The target is a bacterial nucleotidyltransferase, or possibly one domain of it: MNNEIKIDIPHEKIAEFCKKNHIMKLSFFGSVLREDFGPDSDIDVLVDFIPGMGPGFFGLSHMELELSDIIGRKVDLRTPNELSRYFRDEVVSSARTEYAEG

The starting binder is a nanobody (VHH): QVQLVESGGGLVQAGGSLRLSCAASGFTLSDYLVAWYRQAPGKEREWVAAISVDGDRTRYADSVKGRFTISRDNAKNTVYLQMNSLKPEDTAVYYCNVYDTNAVVLIPLYWGQGTQVTVSA

The two are predicted to dock like this:
Amino acid sequence: MNNEIKIDIPHEKIAEFCKKNHIMKLSFFGSVLREDFGPDSDIDVLVDFIPGMGPGFFGLSHMELELSDIIGRKVDLRTPNELSRYFRDEVVSSARTEYAEG
Amino acid sequence: QVQLVESGGGLVQAGGSLRLSCAASGFTLSDYLVAWYRQAPGKEREWVAAISVDGDRTRYADSVKGRFTISRDNAKNTVYLQMNSLKPEDTAVYYCNVYDTNAVVLIPLYWGQGTQVTVSA
């Protein structure tokens, strides 16, 4: 599972991004971890913010664009509140954490 | 049965102090990040403070920074919110909740029923 990330991960840039944006945990999920990942697939990313420190409405859109530039692929940035019940179970069972604040 | 119980609320004059307690039963509070929230009538619930699992990191909303202090006493399975220099705008029902920081999806697991704080001018 964790060995099946289908893209090169700029670990240090992602860590800097997370610290700047008050992200407690950043995880990959969805097709980037599976064999059906293709050249046109978006990168599904879950961010958990430090309680109380999450961005406003426009801040999420800006973070999504910035992270897309860092990764070199279109990122679909999600928060726990935006996950459906069905999708949440998939994320819990299969996601790969890239960054966690200790 | 798993429960979080808030207590320590009441009526206090502006400038006064209260100490709220968040006591856990049925589980060990020391395994979780604990956060305090509050909700005034007609307003959305807002975050107030948080304390890390081991107690070495505390975080506060700007509106309470310097006035409120969160702490934990793991021997008593309890987290406290010391509220000093209270203002009428601090009037709200105060809730605690817990987060499992080992989970991939960081959402609140348990909520208490709340304790009323009323600050008179």

The site spans the target's strand residues M24, K25, S27, L46, D48, F49 and T97, loop residues I50 to M53, A95, E101 and G102, and helix residues P80, R88 and V92. All structures and binding changes here come from a computer model that rates predicted interfaces, and none is measured. Numbering runs sequentially along each chain, without an antibody scheme. Each candidate makes swaps in the binder and is compared with the reference, the best design so far, which it replaces only if it ranks higher.

What do L33V in CDR1 and N102R in CDR3 do? The model cannot place the starting nanobody reliably, so neither old residue has known partners. The result is a predicted loss. The candidate's position is just as uncertain, leaving no contacts to explain the effect of a shorter hydrophobic side chain and an added positive charge.

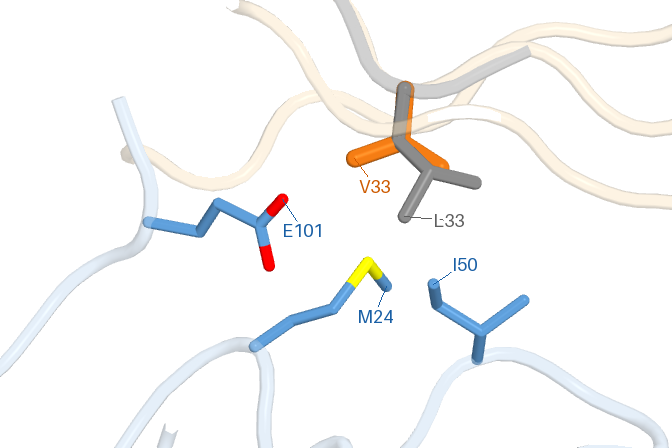
L33V near target M24, I50 and E101, with the old binder laid onto the new pose; close-ups show old side chains in gray, new ones in orange and target residues in blue. These views use one predicted model apiece and draw its polar contacts as dashes; the discussion ignores those that don't recur across predictions.

How does CDR3 take two tyrosines, V104Y and L106Y? The aliphatic residues they replace have no established contacts. Predicted binding is weaker. No dependable pose emerges, so poor fit of the larger rings is only a guess.

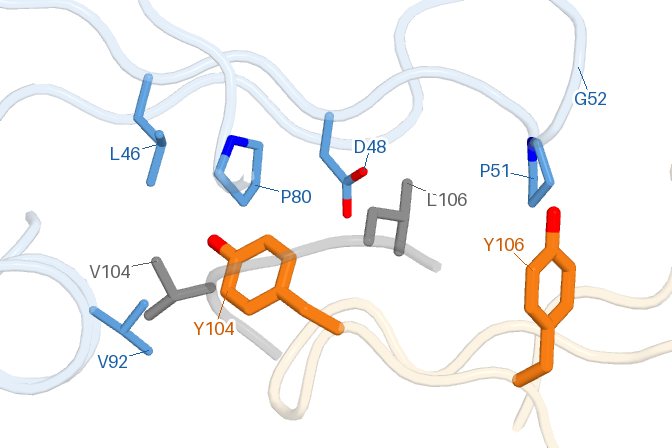
V104Y and L106Y near target L46, D48, P51 and V92, with the old binder laid onto the new pose.

What if N102R is paired with L106Y? Both old CDR3 residues still lack assigned partners. This candidate is inferior by the score, and its placement is unresolved. Each swap has now lost in two pairings, though neither has been tested alone.

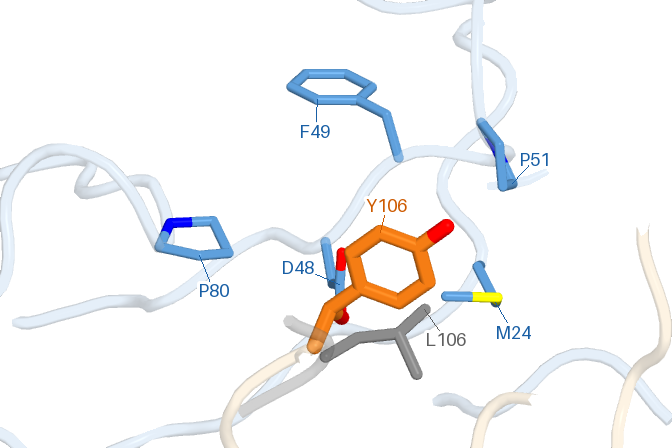
L106Y with target M24, D48, F49 and P51.

What comes of Y99F and L106I, which remove a hydroxyl and move a branch point in CDR3? What Y99 and L106 touch is unknown. Even these conservative swaps bring a predicted loss, and without a trustworthy pose the cause stays open.

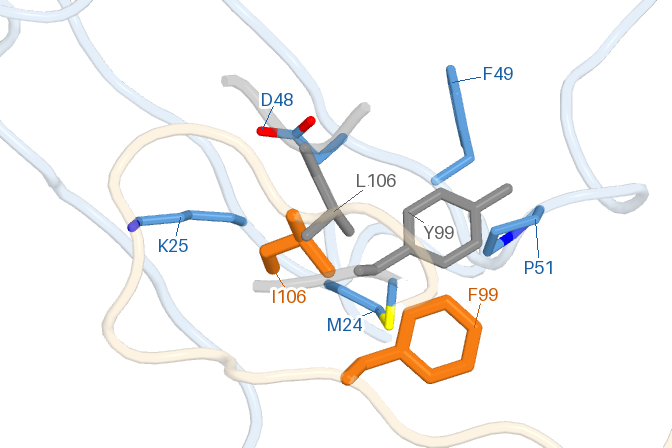
L106I and Y99F with target M24, K25, D48 and P51.

How do the larger CDR3 side chains of T101Q and V105F fare? They replace short, branched residues with no known partners. Predicted binding weakens. The longer amide and the aromatic ring yield no reliable interface from which to read a reason.

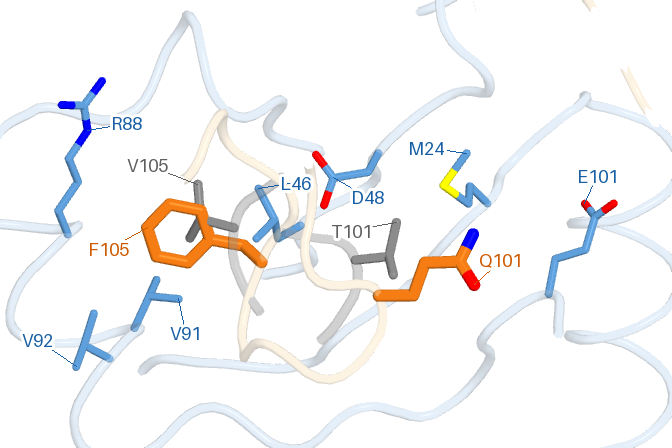
V105F and T101Q with target M24, L46, R88 and V92.

What about R59N in CDR2, with Y99G and V105E in CDR3? None of the old residues can be matched to a target partner. By the score, the candidate is inferior. It sheds a ring and becomes more negative, but with its position undetermined, neither change can be blamed.

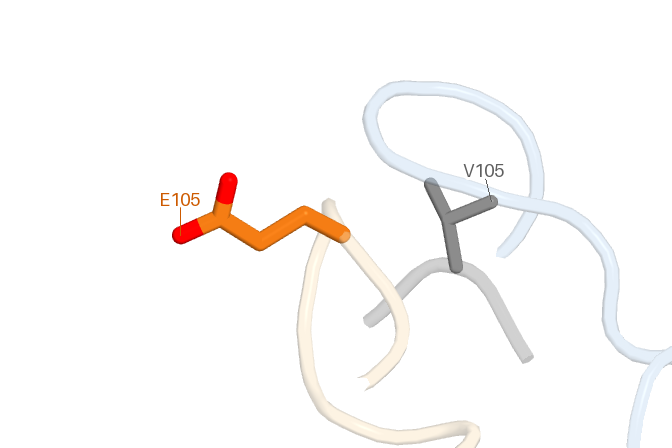
V105E, with the old binder laid onto the new pose and no target residue close enough to draw.

What follows from L29I in CDR1 and L106M in CDR3? Both leucines begin without defined contacts. There is a predicted gain, and the candidate becomes the reference, carrying both swaps forward. A pose now emerges: M106 rests against target M24 and D48, and its backbone hydrogen-bonds to D48, while I29 makes no lasting contact. A flexible, nonpolar methionine may help the loop settle against these strand residues, although an indirect effect of I29 is also possible.

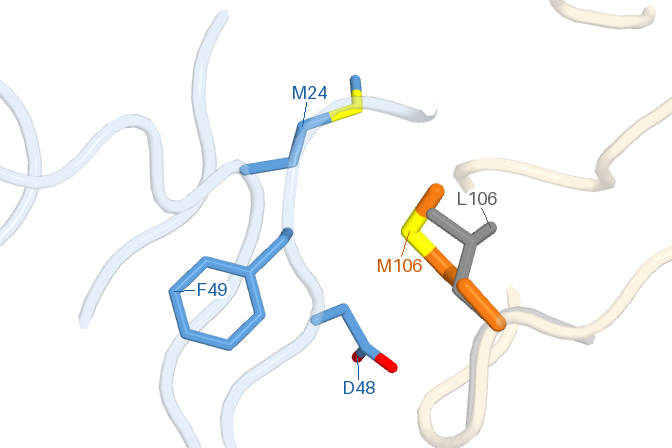
L106M with target M24, D48 and F49.

What happens when M106E and I107D put two acids in CDR3? M106 holds the contacts with target M24 and D48, while I107 grazes target P80 and R88. The predicted loss is large, and the pose becomes unreliable. A glutamate beside target D48 probably suffers repulsion and loses hydrophobic packing, though the aspartate may contribute too.

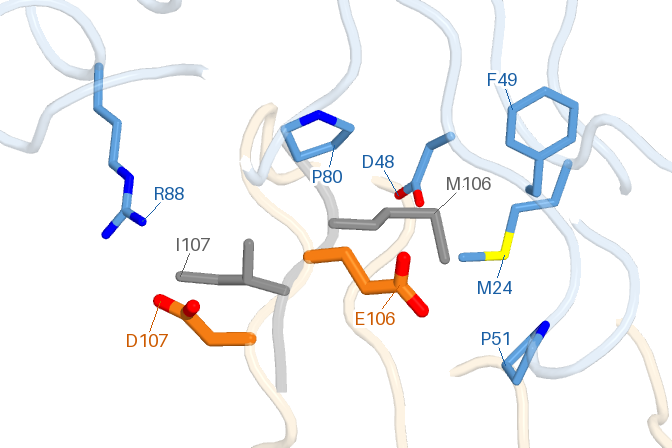
M106E and I107D with target M24, D48, P80 and R88.

How does CDR3 respond to A103G, V105I and M106L? The backbone of A103 bonds to target K25, V105 leans on target P80 and L83, and M106 meets target M24 and D48. Predicted binding is weaker, and the model no longer places the binder with confidence. The swaps are chemically mild, and the contacts do not explain the drop.

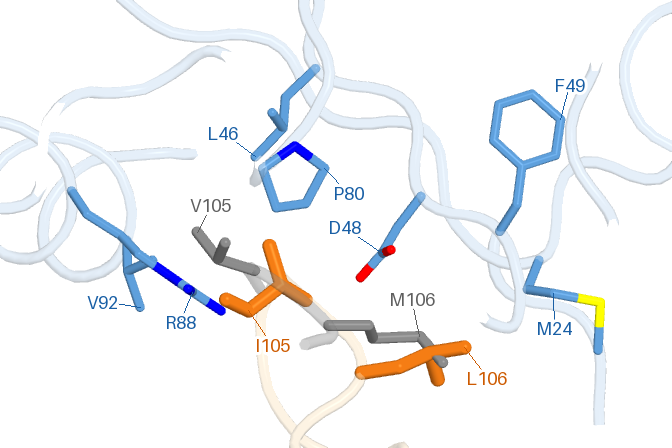
V105I and M106L with target M24, L46, D48 and P80.

What is the effect of L33S in CDR1, with Y99H and N102Y in CDR3? L33 lies against target M24 and P51, Y99 also touches P51, and the backbone of N102 bonds to target K25. The candidate is far inferior by the score, with no settled pose. Serine and histidine plausibly make poorer neighbors for the nonpolar methionine and proline, but the new tyrosine could also disturb the loop.

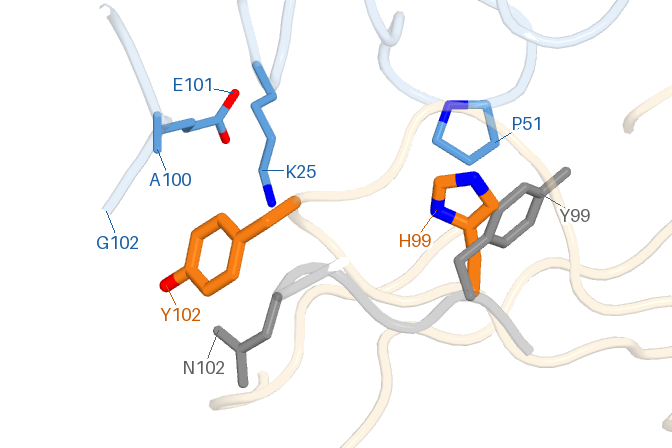
N102Y and Y99H near target K25, P51 and E101, with the candidate laid onto the reference's pose.

And Y99M, V105I and M106N, all in CDR3? Y99 contacts target P51, V105 contacts target P80 and L83, and M106 contacts target M24 and D48. Predicted binding is much weaker, and no clear pose survives. Losing the ring beside P51 and putting a short polar amide beside M24 are both reasonable suspects.

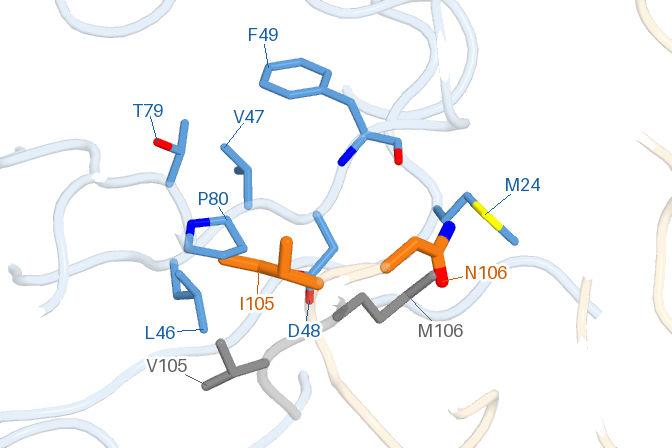
V105I and M106N near target M24, L46, D48 and P80, with the candidate laid onto the reference's pose.

What do A50N and R59W change in CDR2? A50 has no consistent partner, while R59 lies along target I50 and forms a salt bridge with target E101. The pair brings a large predicted gain, and both swaps enter the reference. N50 touches target P51 and hydrogen-bonds to its backbone. W59 gives up the salt bridge but keeps the contact with I50, and binder T101 now reaches target M24. The pair seems to suit this target loop, with an amide for its exposed backbone and a broad ring for its hydrophobic side chains, though their shares cannot be separated.

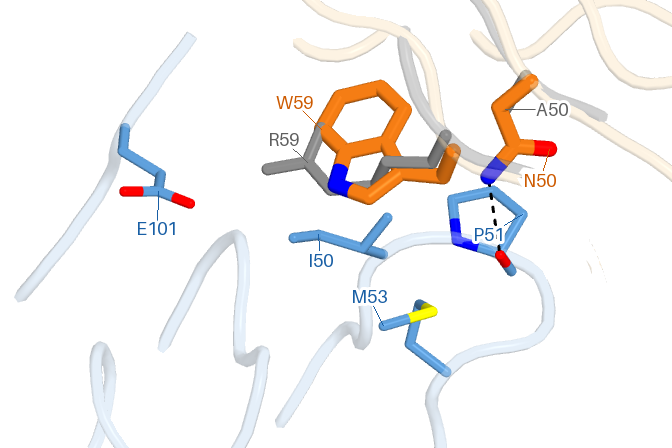
R59W and A50N with target I50, P51, M53 and E101.

How do A103G, V105I and M106L fare on this reference? The backbone of A103 bonds to target K25, V105 touches target P80, L83 and V91, and M106 still meets target M24 and D48. Here predicted binding is stronger, and all three swaps are kept. G103 preserves the K25 bond, I105 sits against target P80 and V92, and L106 retains methionine's contacts while adding target P51. Binder V104 shifts from target V91 to A95, and binder N102 loses its backbone bond to K25. The same swaps lost before CDR2 changed, which suggests that this repacking pays only once CDR2 is better anchored.

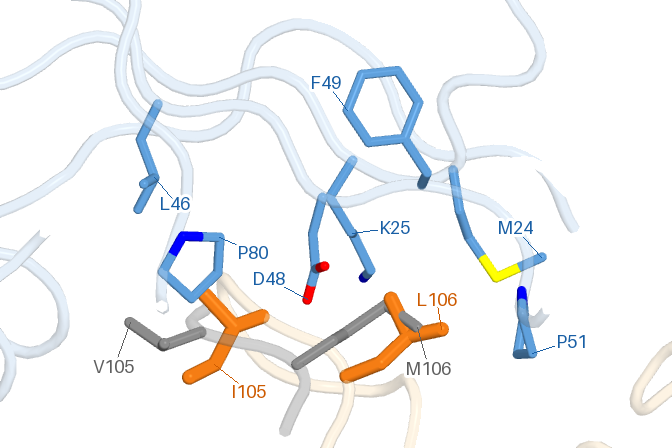
V105I and M106L with target M24, D48, P51 and P80.

What results from T101P, G103D and L106F in CDR3? T101 touches target M24, the backbones of T101 and G103 bond to target K25, and L106 fits against target M24, D48 and P51. A large predicted loss follows, and the pose is no longer dependable. Proline restricts the backbone and removes its amide hydrogen, aspartate adds charge, and phenylalanine needs more room. Any of these could unseat the loop.

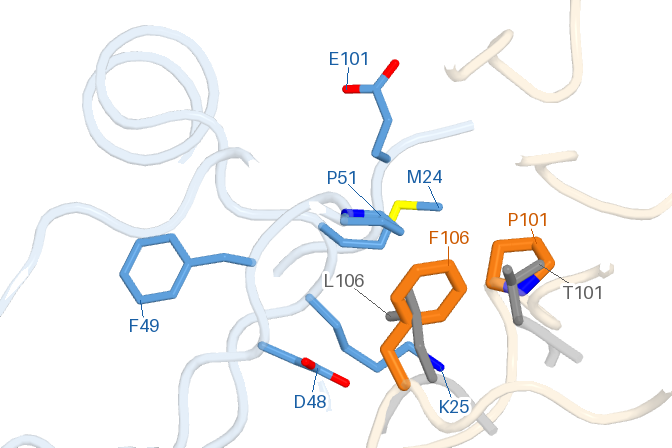
L106F and T101P with target M24, K25, D48 and P51.

Where do V53H, R57K and W59D take CDR2? V53 brushes target G102, R57 forms a salt bridge with target E101, and W59 now covers target I50 and M53. By the score, this candidate is far inferior, and its placement is uncertain. Aspartate at 59 is a likely contributor, since it removes the hydrophobic ring and puts an acid near target E101, but the other swaps may matter as well.

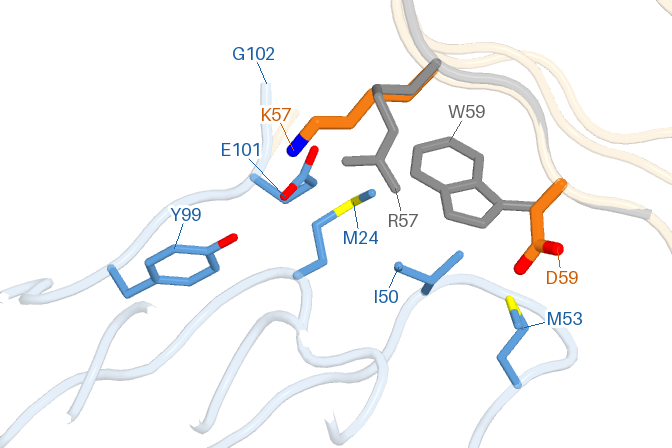
W59D and R57K near target I50, M53 and E101, with the candidate laid onto the reference's pose.

What about G103S, V104A and L106M in CDR3? G103 bonds through its backbone to target K25, V104 rests on target A95, and L106 meets target M24, D48 and P51. Predicted binding falls sharply, although the pose holds. S103 and M106 keep their predecessors' contacts, and binder I105 gains target R88, but A104 only skims target K25, S27, L46, V91, V92 and A95. Alanine may be too small to fill that space, though the swap is not tested alone.

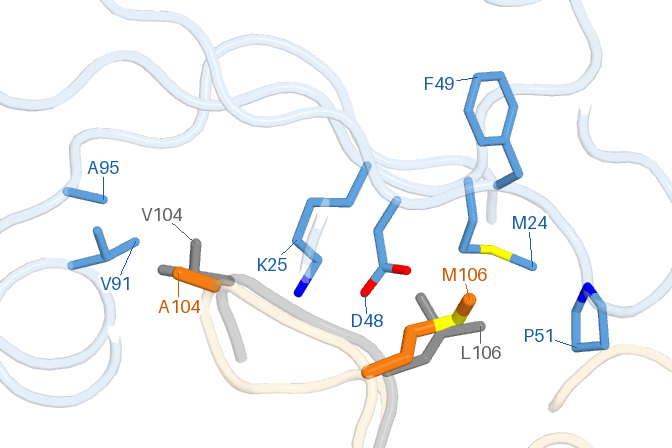
L106M and V104A with target M24, D48, V91 and A95.

How do L33P in CDR1 and T101V in CDR3 turn out? L33 touches target M24 and P51, while T101 touches M24 and bonds through its backbone to target K25. The outcome is a large predicted loss, with no reliable pose. Proline may distort CDR1 and withdraw leucine's packing. Valine keeps threonine's shape but lacks its hydroxyl, which might help organize CDR3.

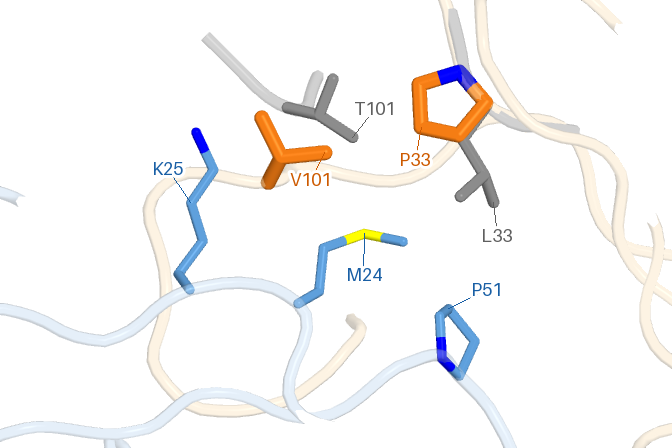
L33P and T101V near target M24, K25 and P51, with the candidate laid onto the reference's pose.

What do R57K in CDR2 and G103N in CDR3 bring? R57 pairs with target E101, and the backbone of G103 bonds to target K25. Predicted binding is much weaker, and the model cannot settle on a placement. Lysine keeps the charge but lacks arginine's reach and forked hydrogen bonding, while asparagine may crowd the loop. Either could account for the drop.

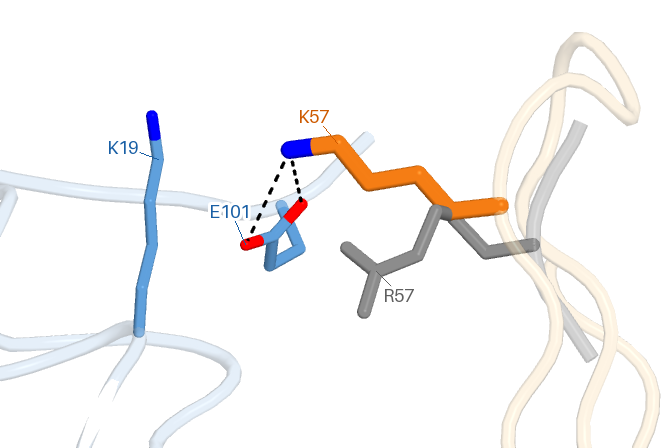
R57K with target K19 and E101.

What happens with S52N and W59R in CDR2, plus I105V in CDR3? S52 has no persistent contact, W59 covers target I50 and M53, and I105 touches target P80 and V92. The candidate is far inferior by the score and loses its defined pose. Two swaps undo parts of earlier gains, so reduced hydrophobic packing is a plausible cause, though N52 cannot be cleared.

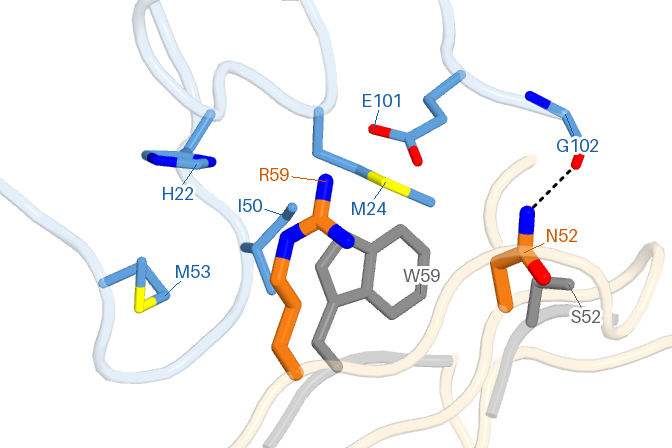
W59R and S52N with target I50, M53 and E101.

Which design is best overall? It carries L29I, A50N, R59W, A103G, V105I and the original leucine restored at 106: QVQLVESGGGLVQAGGSLRLSCAASGFTISDYLVAWYRQAPGKEREWVANISVDGDRTWYADSVKGRFTISRDNAKNTVYLQMNSLKPEDTAVYYCNVYDTNGVILIPLYWGQGTQVTVSA

It is far superior to the start by the score, and its predicted interface is moderately confident.

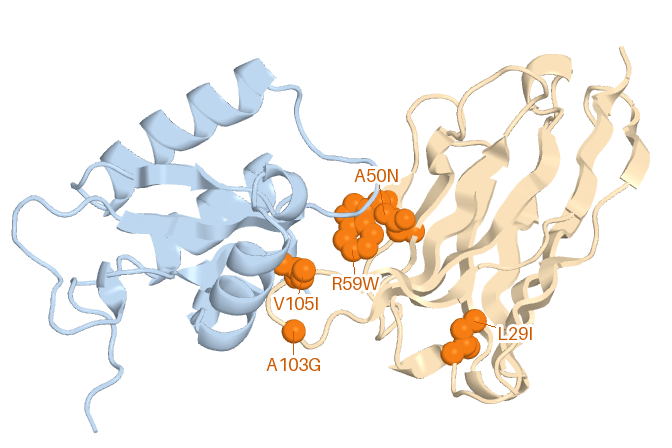
The whole final complex, with the target in pale blue, the binder in pale orange and side chains that differ from the start as orange spheres.

What does this target want from a binder? The predictions favor hydrophobic cover for target M24 and the loop from I50 to M53, supplied by binder L33, framework W47, W59, Y99 and L106. They also favor aliphatic side chains at binder 104 and 105, with valine against target A95 and isoleucine against target P80 and V92. The polar anchors are binder N50 to the backbone of target P51, binder R57 to target E101, and the CDR3 backbone, which bonds to target K25 from T101 and G103 and to target D48 from 106. Position 103 appears to suit a very small residue, and 106 leucine or methionine, depending on the rest of the binder.

The predictions disfavor candidates with acids at 59, 103 or 106, aromatic rings or asparagine at 106, proline at 33 or 101, alanine at 104, or lysine at 57. Every swap comes with others, so these preferences are inferences about combinations, and a set that loses on one reference can gain on another.